Mutating a minibinder against a Halobacteriales transcription antitermination protein

The site on this transcription antitermination protein from Halobacteriales asks a binder to satisfy several kinds of chemistry at once. Glycines leave a flat stretch along one helix, with arginines to one side and serine and glutamine to the other. Beyond them lie a tyrosine, a lysine and a loop bearing nonpolar side chains.

Target sequence: MNAADFLDGIRQEQQTELSRLGSSKSLYADTEGEMEEDAVLAAVADVFYHADSIFEDWADDADGAAADLLADAADLAGEQYGTVAGELDDHEPGDPSPLAEYLQGLDTDPERVAGVLGWALVVDNKIGQAVGFFVGQASPGTASTFRDVRGTVESLVDDAPDVLVDVCDSSDDEELAHDAAVGTVQAAYDDYFDTLEDLGVNPKPVC

Starting minibinder, 78 residues: DDDREDEELRRMAEQLLFKLEMLAKKNPDKREEYESLARQLKRLYRNGFTDEEALRQLREAIDAANIPLILAILRKLA

Computed backbone of the complex, before any changes:
Amino acid sequence: MNAADFLDGIRQEQQTELSRLGSSKSLYADTEGEMEEDAVLAAVADVFYHADSIFEDWADDADGAAADLLADAADLAGEQYGTVAGELDDHEPGDPSPLAEYLQGLDTDPERVAGVLGWALVVDNKIGQAVGFFVGQASPGTASTFRDVRGTVESLVDDAPDVLVDVCDSSDDEELAHDAAVGTVQAAYDDYFDTLEDLGVNPKPVC
Amino acid sequence: DDDREDEELRRMAEQLLFKLEMLAKKNPDKREEYESLARQLKRLYRNGFTDEEALRQLREAIDAANIPLILAILRKLA
């Protein structure tokens, strides 16, 4: 297994899904049609809130390099939740998203590390759109905050493939990791698609 | 980073294109006007943006559904 080839393979297979998850319509879906500063902050805070809980539980169960990555991902999610929620007066996290529910079903270290990769790929795209939103709102402090948040999420995209090389001992482990990374992106994409349909919006990007 | 800043302006413009798409949908009596404005913005998007303040002014005009002002700003950017 080659770490760069694994990441490139996921990006190629999921290219349409990841592109759409980074579109302006994804931000519209995530805010339930309320593209306002507080709604964007709340939606992103929820993403980190649920990831923190999931990754913390996984880190407690894992060994070796997997445990180290999962602990780092949990620390990242908790810190970024605090950063984003700190922009709000009072944040009350919503129920777990379909993305969070899919992750909760992953059992093995190969699946869970790949789930972190899939999650980071999705979230990197979503936060990229949020940065553009806050630049457009003339909120330079918040835009700068979201640039920093994005940078920390990108570190997981960089690190997770190398950990997969360490934790995958067989072709069966590699297949489980592949299916978990793809399934994670697909869970987010299916939610995107269903939410836009409910809102009466065509899921194709405007450009 | 200049590449990251260009991405941010592109993301902002995409949001404005989506807002015009929604205005066309919600206002059938002005659909062709909003679609014409969207085509003009899309052309600018393809050529790249360097004027963040003009994009913010465009957002305010679009949020107000002020068609004459949207057109004036687009012509300035062209």

All structures here, and the effect of every mutation, come from computational prediction rather than measurement.

The binder lays its first helix across the site, from R4 near the target's arginines to K25 near the loop. Binder helix 2 reaches target V206 and C207, while helix 3 meets target V135 through A138. Mutations are always in the binder, and lie in helix 1 unless noted. Each variant is made from the running best, initially the starting design, and compared with it.

1. E8D shortens a side chain that touches target V131 and forms a salt bridge with R147. R56L, in helix 3, replaces an arginine that hydrogen-bonds to the target's V135 backbone and lies against G136 and A138. Computed binding goes up, and both mutations are carried forward. D8 keeps both partners, L56 keeps only G136, and binder Q15 gains a hydrogen bond to the target's F133 backbone, although a few other contacts lapse. Shorter side chains may let the helices settle better, but neither mutation is tested alone.

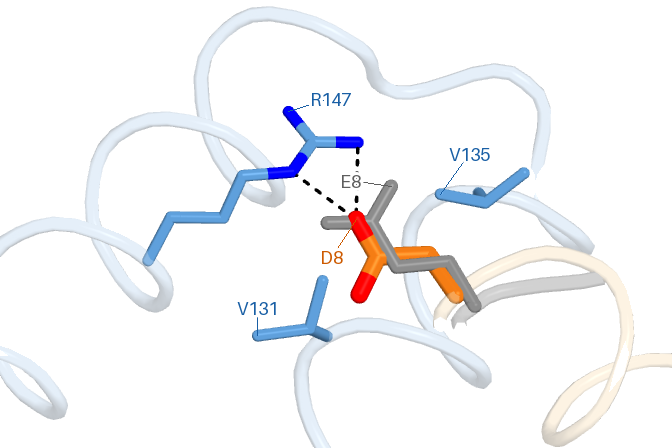
E8D beside target V131, V135 and R147, with the old side chain gray, the new one orange and target residues blue. Throughout, dashed lines are the polar contacts of just the one model drawn; the text goes by what most predictions agree on, which may be fewer bonds.

2. E14Q and E21I remove two negative charges. E14 hydrogen-bonds to target Q129 and, through its own backbone, to S24, and also touches C207. E21 pairs with target K25 and rests on V206. The variant is predicted to be severely damaging and is dropped. It cannot be placed reliably on the target, so its contacts are unknown. Losing the salt bridge to the lysine is one plausible cause.

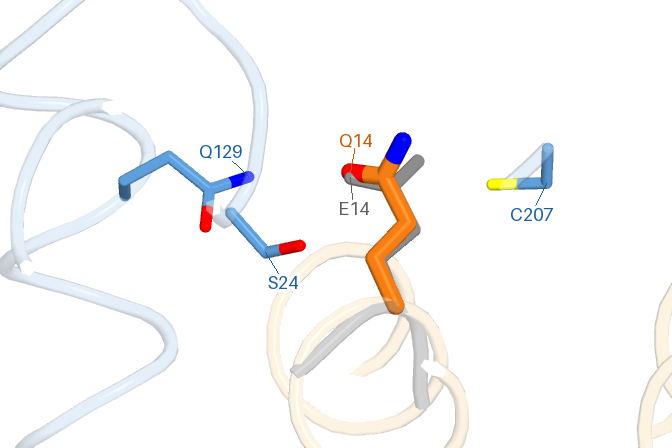
E14Q overlaid on the earlier design's pose, with target S24, Q129 and C207.

3. E7R reverses the charge of a residue paired with target R150. Q15K replaces a glutamine that sits against target S24 and F133 and hydrogen-bonds to Q129 and the F133 backbone. Computed binding goes down steeply, and the running best stands. No trustworthy arrangement of the complex emerges. R7 would probably repel target R150, and lysine cannot reproduce an amide's hydrogen bonding.

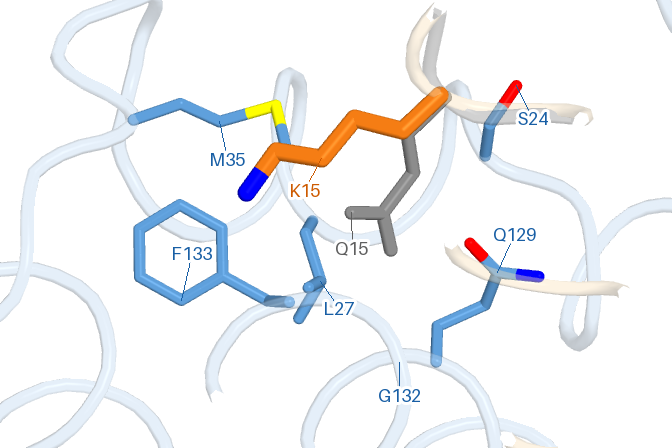
Q15K overlaid on the earlier design's pose, among target S24, M35, Q129 and F133.

4. R11A trims an arginine that lies on target G128 and Q129, close to the like charge of R150. M22L changes a residue touching target V201. The pair is predicted to be advantageous and joins the running best. A11 still touches Q129, L22 turns to target Y28, and binder M12 and F18 gain contacts with target G132 and S24, respectively. Relief of charge repulsion and better nonpolar packing could both contribute.

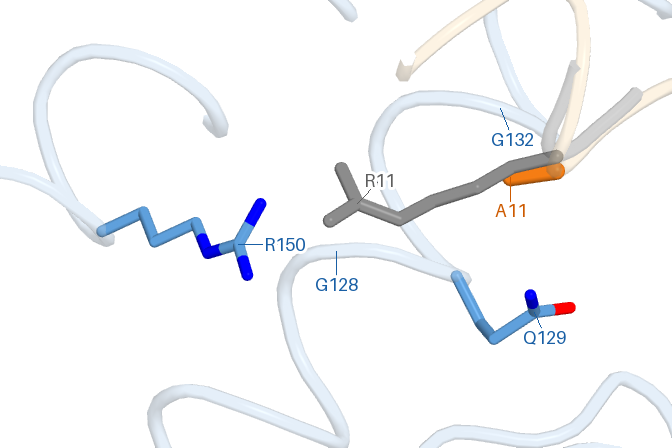
R11A with target G128, Q129, G132 and R150.

5. R4K alters a residue that now only grazes target R147, R150 and E154, while L22N puts an amide in place of the leucine on target Y28. Computed binding falls sharply, so neither is kept. K4 finds no lasting partner, and N22 scarcely reaches Y28. Since R4 makes so little contact, the loss of nonpolar cover on the tyrosine seems the likelier cause, though this is not isolated.

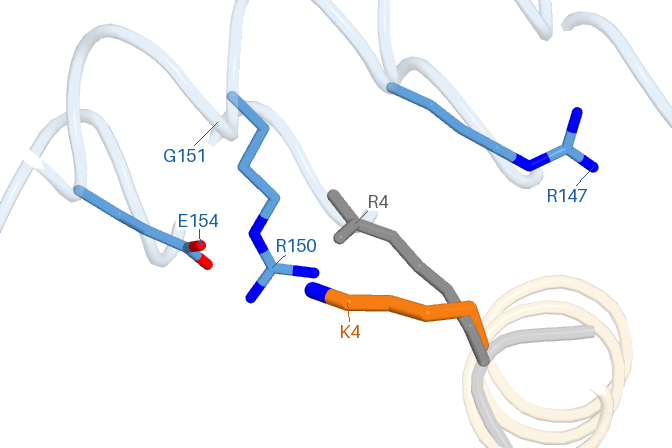
R4K near target R147, R150 and E154.

6. E21D shortens the glutamate that pairs with target K25 and touches V206. Y45R, in helix 2, replaces a ring resting on target C207. This combination is predicted to be highly damaging and is set aside. The binder's placement is too uncertain to read contacts from. Aspartate may fall short of the lysine, and arginine may suit the cysteine's surroundings poorly.

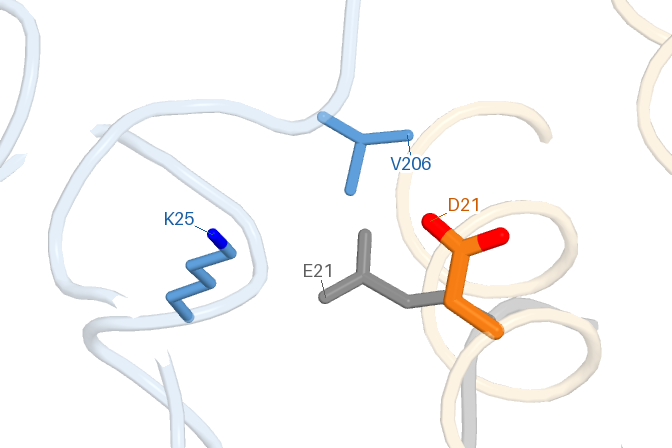
E21D with target K25 and V206.

7. E14K reverses the charge beside target S24, Q129 and C207, and L56I reshapes the helix 3 side chain on target G136. Computed binding goes far down, leaving the running best unchanged. I56 still meets G136. K14 retains the backbone bond to S24 and the C207 contact but loses the hydrogen bond to Q129, which suggests that this glutamine prefers an acceptor opposite it.

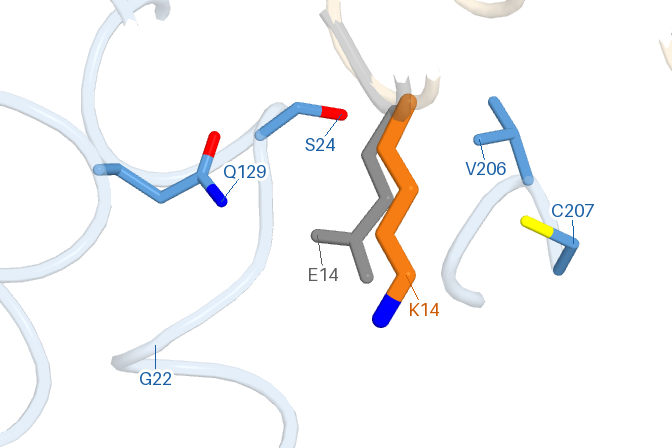
E14K beside target S24, Q129 and C207.

8. E14D shortens that same glutamate while keeping its charge. K25A removes the binder lysine that hydrogen-bonds to the target's G200 backbone. The variant is predicted to be tolerated, with essentially no change, and is not carried forward. D14 leaves target C207, keeps Q129 and adds hydrogen bonds and packing with S24, whereas A25 has no stable contact. A gain and a loss may cancel, or both may be small.

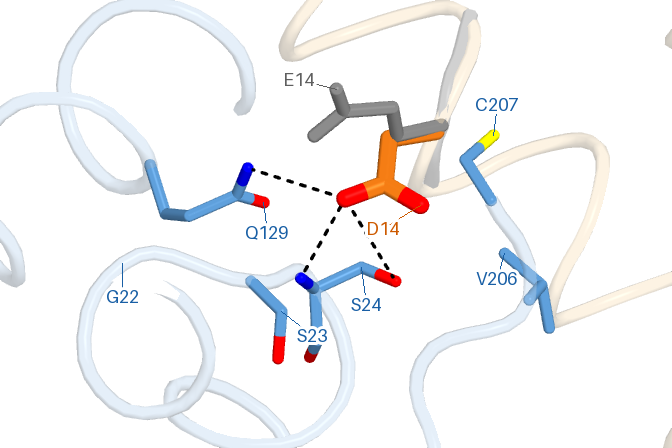
E14D with target S23, S24, Q129 and C207.

9. M12F puts a ring in place of the methionine spanning target G132, V135 and G136, and E14D again shortens the acid beside target S24, Q129 and C207. Computed binding rises, making this the running best. F12 covers the two glycines, and D14 again forms its hydrogen bonds with S24 and Q129. Glycines expose a flat backbone surface that plausibly suits an aromatic ring, although the credit cannot be divided between the mutations.

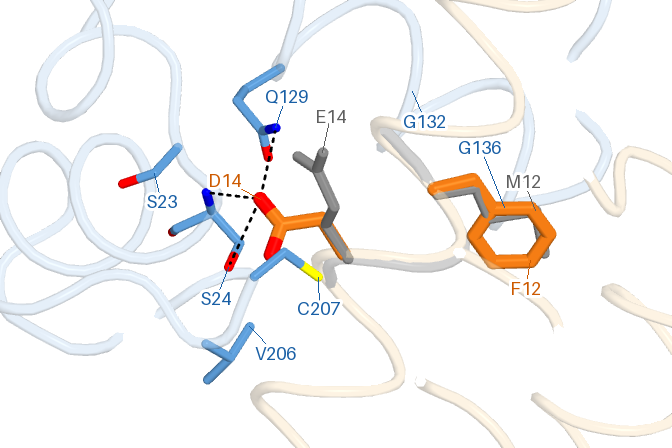
E14D and M12F with target S24, Q129, G132 and G136.

10. R4E reverses a charge that now pairs with target E154 while lying near R150. Q15N shortens the glutamine that fits against target S24, M35 and F133 and hydrogen-bonds to Q129. The pair is predicted to be strongly damaging and is discarded. E4 holds no contact, N15 only brushes the former partners, and binder D14 loses its packing against S24. The amide apparently needs glutamine's full reach, though the lost salt bridge may matter too.

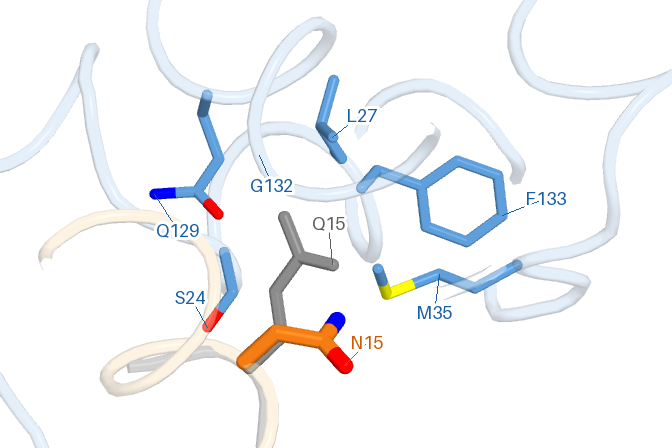
Q15N among target S24, M35, Q129 and F133.

11. A11Y enlarges the alanine on target Q129, and Q15S shrinks the glutamine bonded to that same residue. Computed binding drops a long way, and the running best is retained. Y11 lies on target G128 and Q129, but S15 hardly reaches S24 or Q129. Binder F12 and D14 also lose packing. Serine probably leaves a gap, and the tyrosine may prop the helix away.

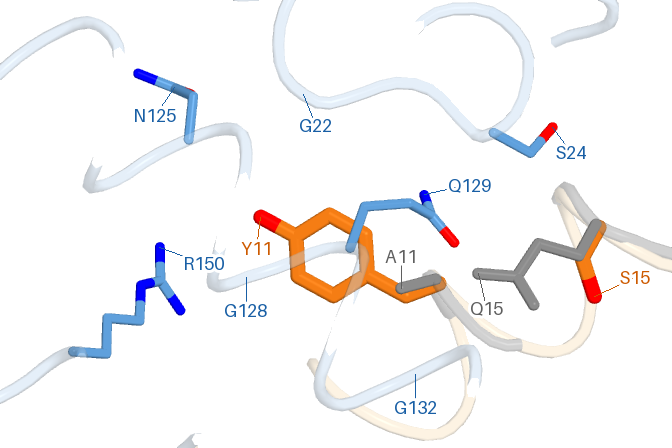
Q15S and A11Y with target S24, G128, Q129 and G132.

12. D8W replaces the aspartate that touches target V131 and pairs with R147, while L9I changes a residue in glancing contact with target V135. The variant is predicted to be very damaging and is not kept. W8 rests on V135 instead, and I9 has no steady partner. Binder F12, D14 and L17 each lose a contact, suggesting that the bulky ring disturbs the helix's seating as well as removing the salt bridge.

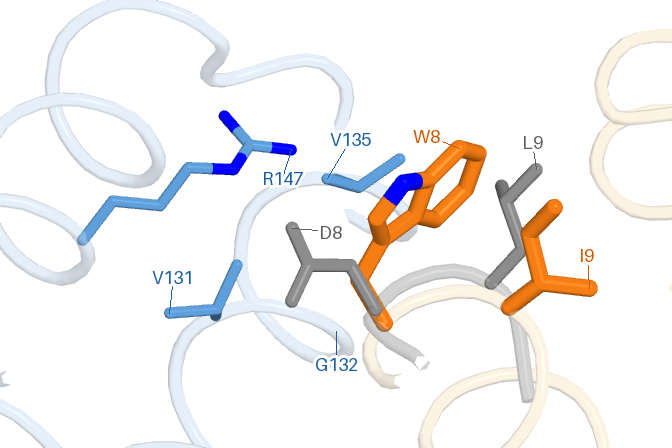
D8W and L9I near target V131, V135 and R147.

13. D14Y exchanges the acid bonded to target S24 and Q129 for a large ring. R59T, in helix 3, removes an arginine that hydrogen-bonds to the target's G136 backbone. Computed binding goes down heavily, and both are rejected. Y14 touches target C207 and keeps its backbone bond to S24, but the side-chain hydrogen bonds vanish. T59 only skims G136. Lost polar contacts at either position could account for the decline.

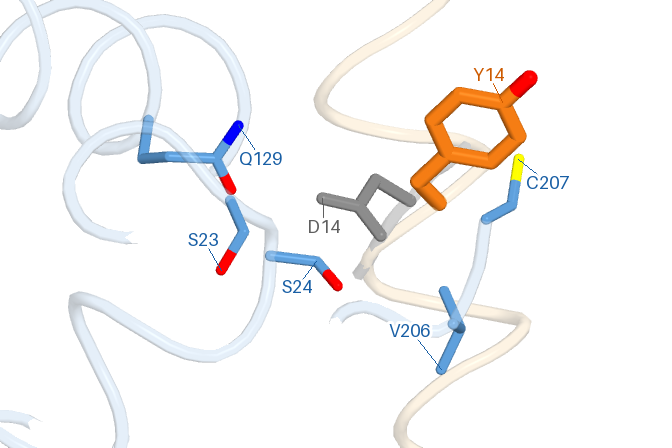
D14Y beside target S24, Q129 and C207.

14. R4Y replaces the arginine paired with target E154, and A11D adds a charge where alanine touches target Q129. Together they are predicted to be severely damaging, so the running best stays. Y4 makes only faint contact with target R147, while D11 gains a hydrogen bond to Q129. That bond may not repay the cost of stripping water from a carboxylate, and the E154 salt bridge is gone as well.

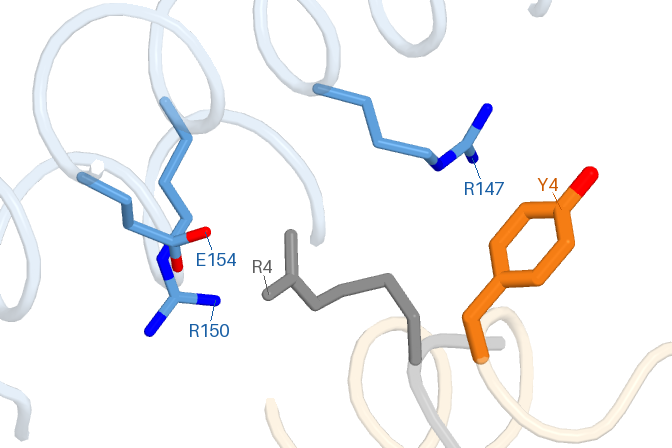
R4Y with target R147, R150 and E154.

15. F12H makes the ring over target G132 and G136 more polar, and L17Q does the same to the side chain against target V206 and C207. Computed binding falls steeply, and the variant is dropped. H12 keeps both glycine contacts, but Q17 disengages. Binder F18 and E21 also lose V206, and E21 loses its salt bridge to target K25. L17 may therefore help hold this whole part of the interface together.

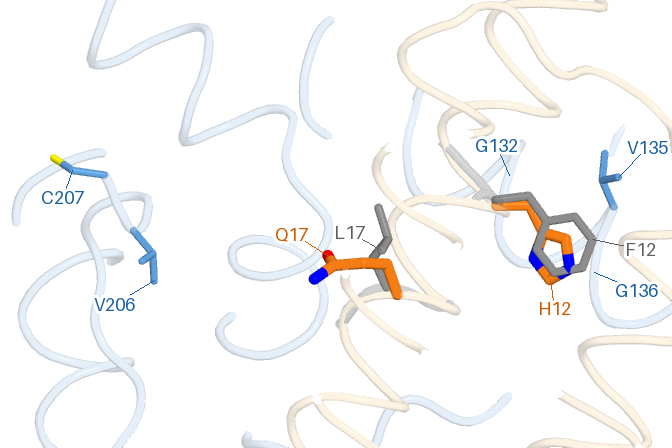
F12H and L17Q with target G132, G136, V206 and C207.

16. F12Y adds a hydroxyl to the ring on target G132 and G136, while L22S shrinks the leucine against target Y28. The pair is predicted to be highly damaging and is left behind. Y12 retains both glycines, whereas S22 has no lasting contact. As with L22N, uncovering Y28 is a likely cost, although a penalty from the hydroxyl cannot be excluded.

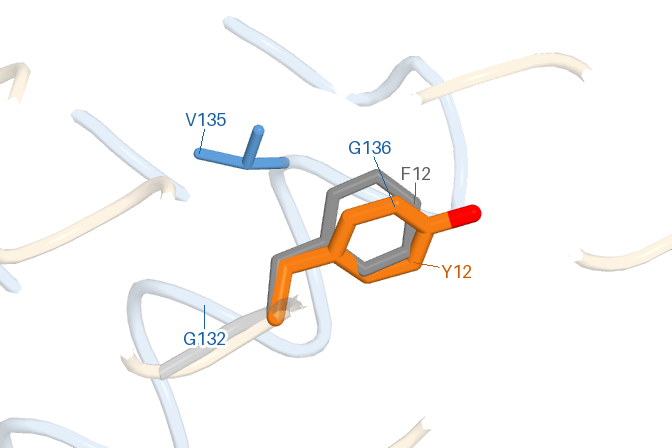
F12Y over target G132, V135 and G136.

17. Q15R lengthens and charges the residue nestled among target S24, M35, Q129 and F133. R59I replaces the helix 3 hydrogen-bond donor to target G136. Computed binding goes sharply down, and neither mutation is adopted. R15 bonds to target Q137 and the F133 backbone but abandons S24, M35 and Q129. I59 touches G136 without a hydrogen bond. Arginine seems too long for the glutamine's niche, and binder F12 and D14 lose packing too.

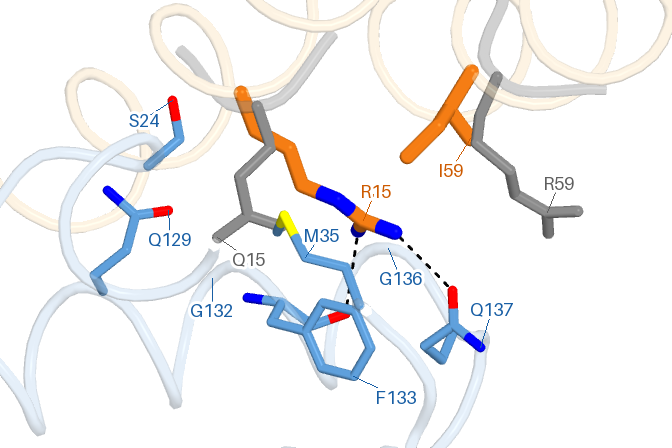
Q15R and R59I with target S24, Q129, F133, G136 and Q137.

18. F12I swaps the ring on target G132 and G136 for a branched chain, and K25H replaces the binder lysine bonded to target G200. The variant is predicted to be strongly damaging and is not retained. I12 touches both glycines and V135, H25 has no stable partner, and binder D8, D14 and L17 lose packing. Branching close to the backbone may unseat the helix. The lost G200 bond is a less convincing cause, since variant 8 tolerates that loss.

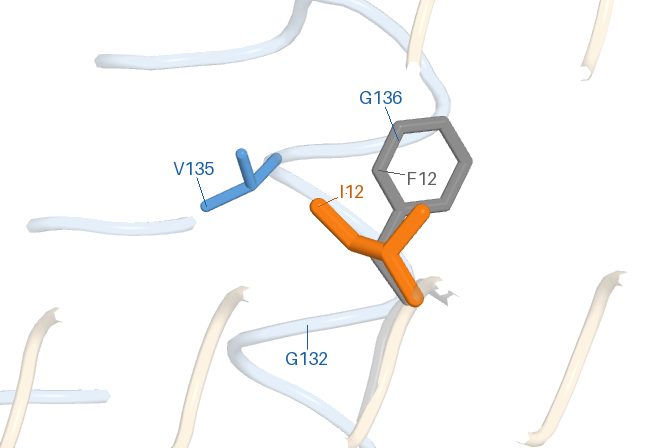
F12I over target G132, V135 and G136.

The best design overall is variant 9, which carries E8D, R11A, M12F, E14D, M22L and R56L. Its computed binding is far above that of the starting design, and its interface is predicted with confidence.

Final sequence: DDDREDEDLRAFADQLLFKLELLAKKNPDKREEYESLARQLKRLYRNGFTDEEALLQLREAIDAANIPLILAILRKLA

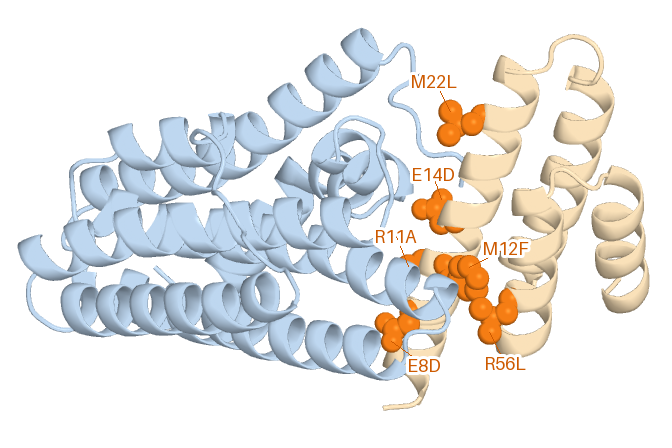
The final complex, with the target pale blue, the binder pale orange and side chains that differ from the start as orange spheres.

The predictions favor a binder whose first helix matches each zone of the site in turn, although paired mutations make every single-position preference an inference. At the charged end, they favor acids at binder positions 7 and 8, facing target R150 and R147, with R4 able to reach target E154. Position 11 does best small and neutral, and position 12 as a phenylalanine over target G132 and G136.

In the polar center, the predictions favor an acid at binder position 14 and glutamine at 15, engaging target S24 and Q129. Farther along, they favor nonpolar L17, F18 and L22 over the patch formed by target Y28, V201, V206 and C207, with binder E21 paired to target K25. The case for F18 rests on its contacts alone, as it is never mutated. From the other helices, binder Y45 supports the contact with target C207, while L56 and R59 meet target G136.

The predictions argue against replacing binder Q15 with shorter or positively charged residues, putting polar side chains at 17 or 22, removing the acid at 14, or crowding 8 and 11 with large rings. They favor keeping the entire helix seated over gaining one new contact at its neighbors' expense.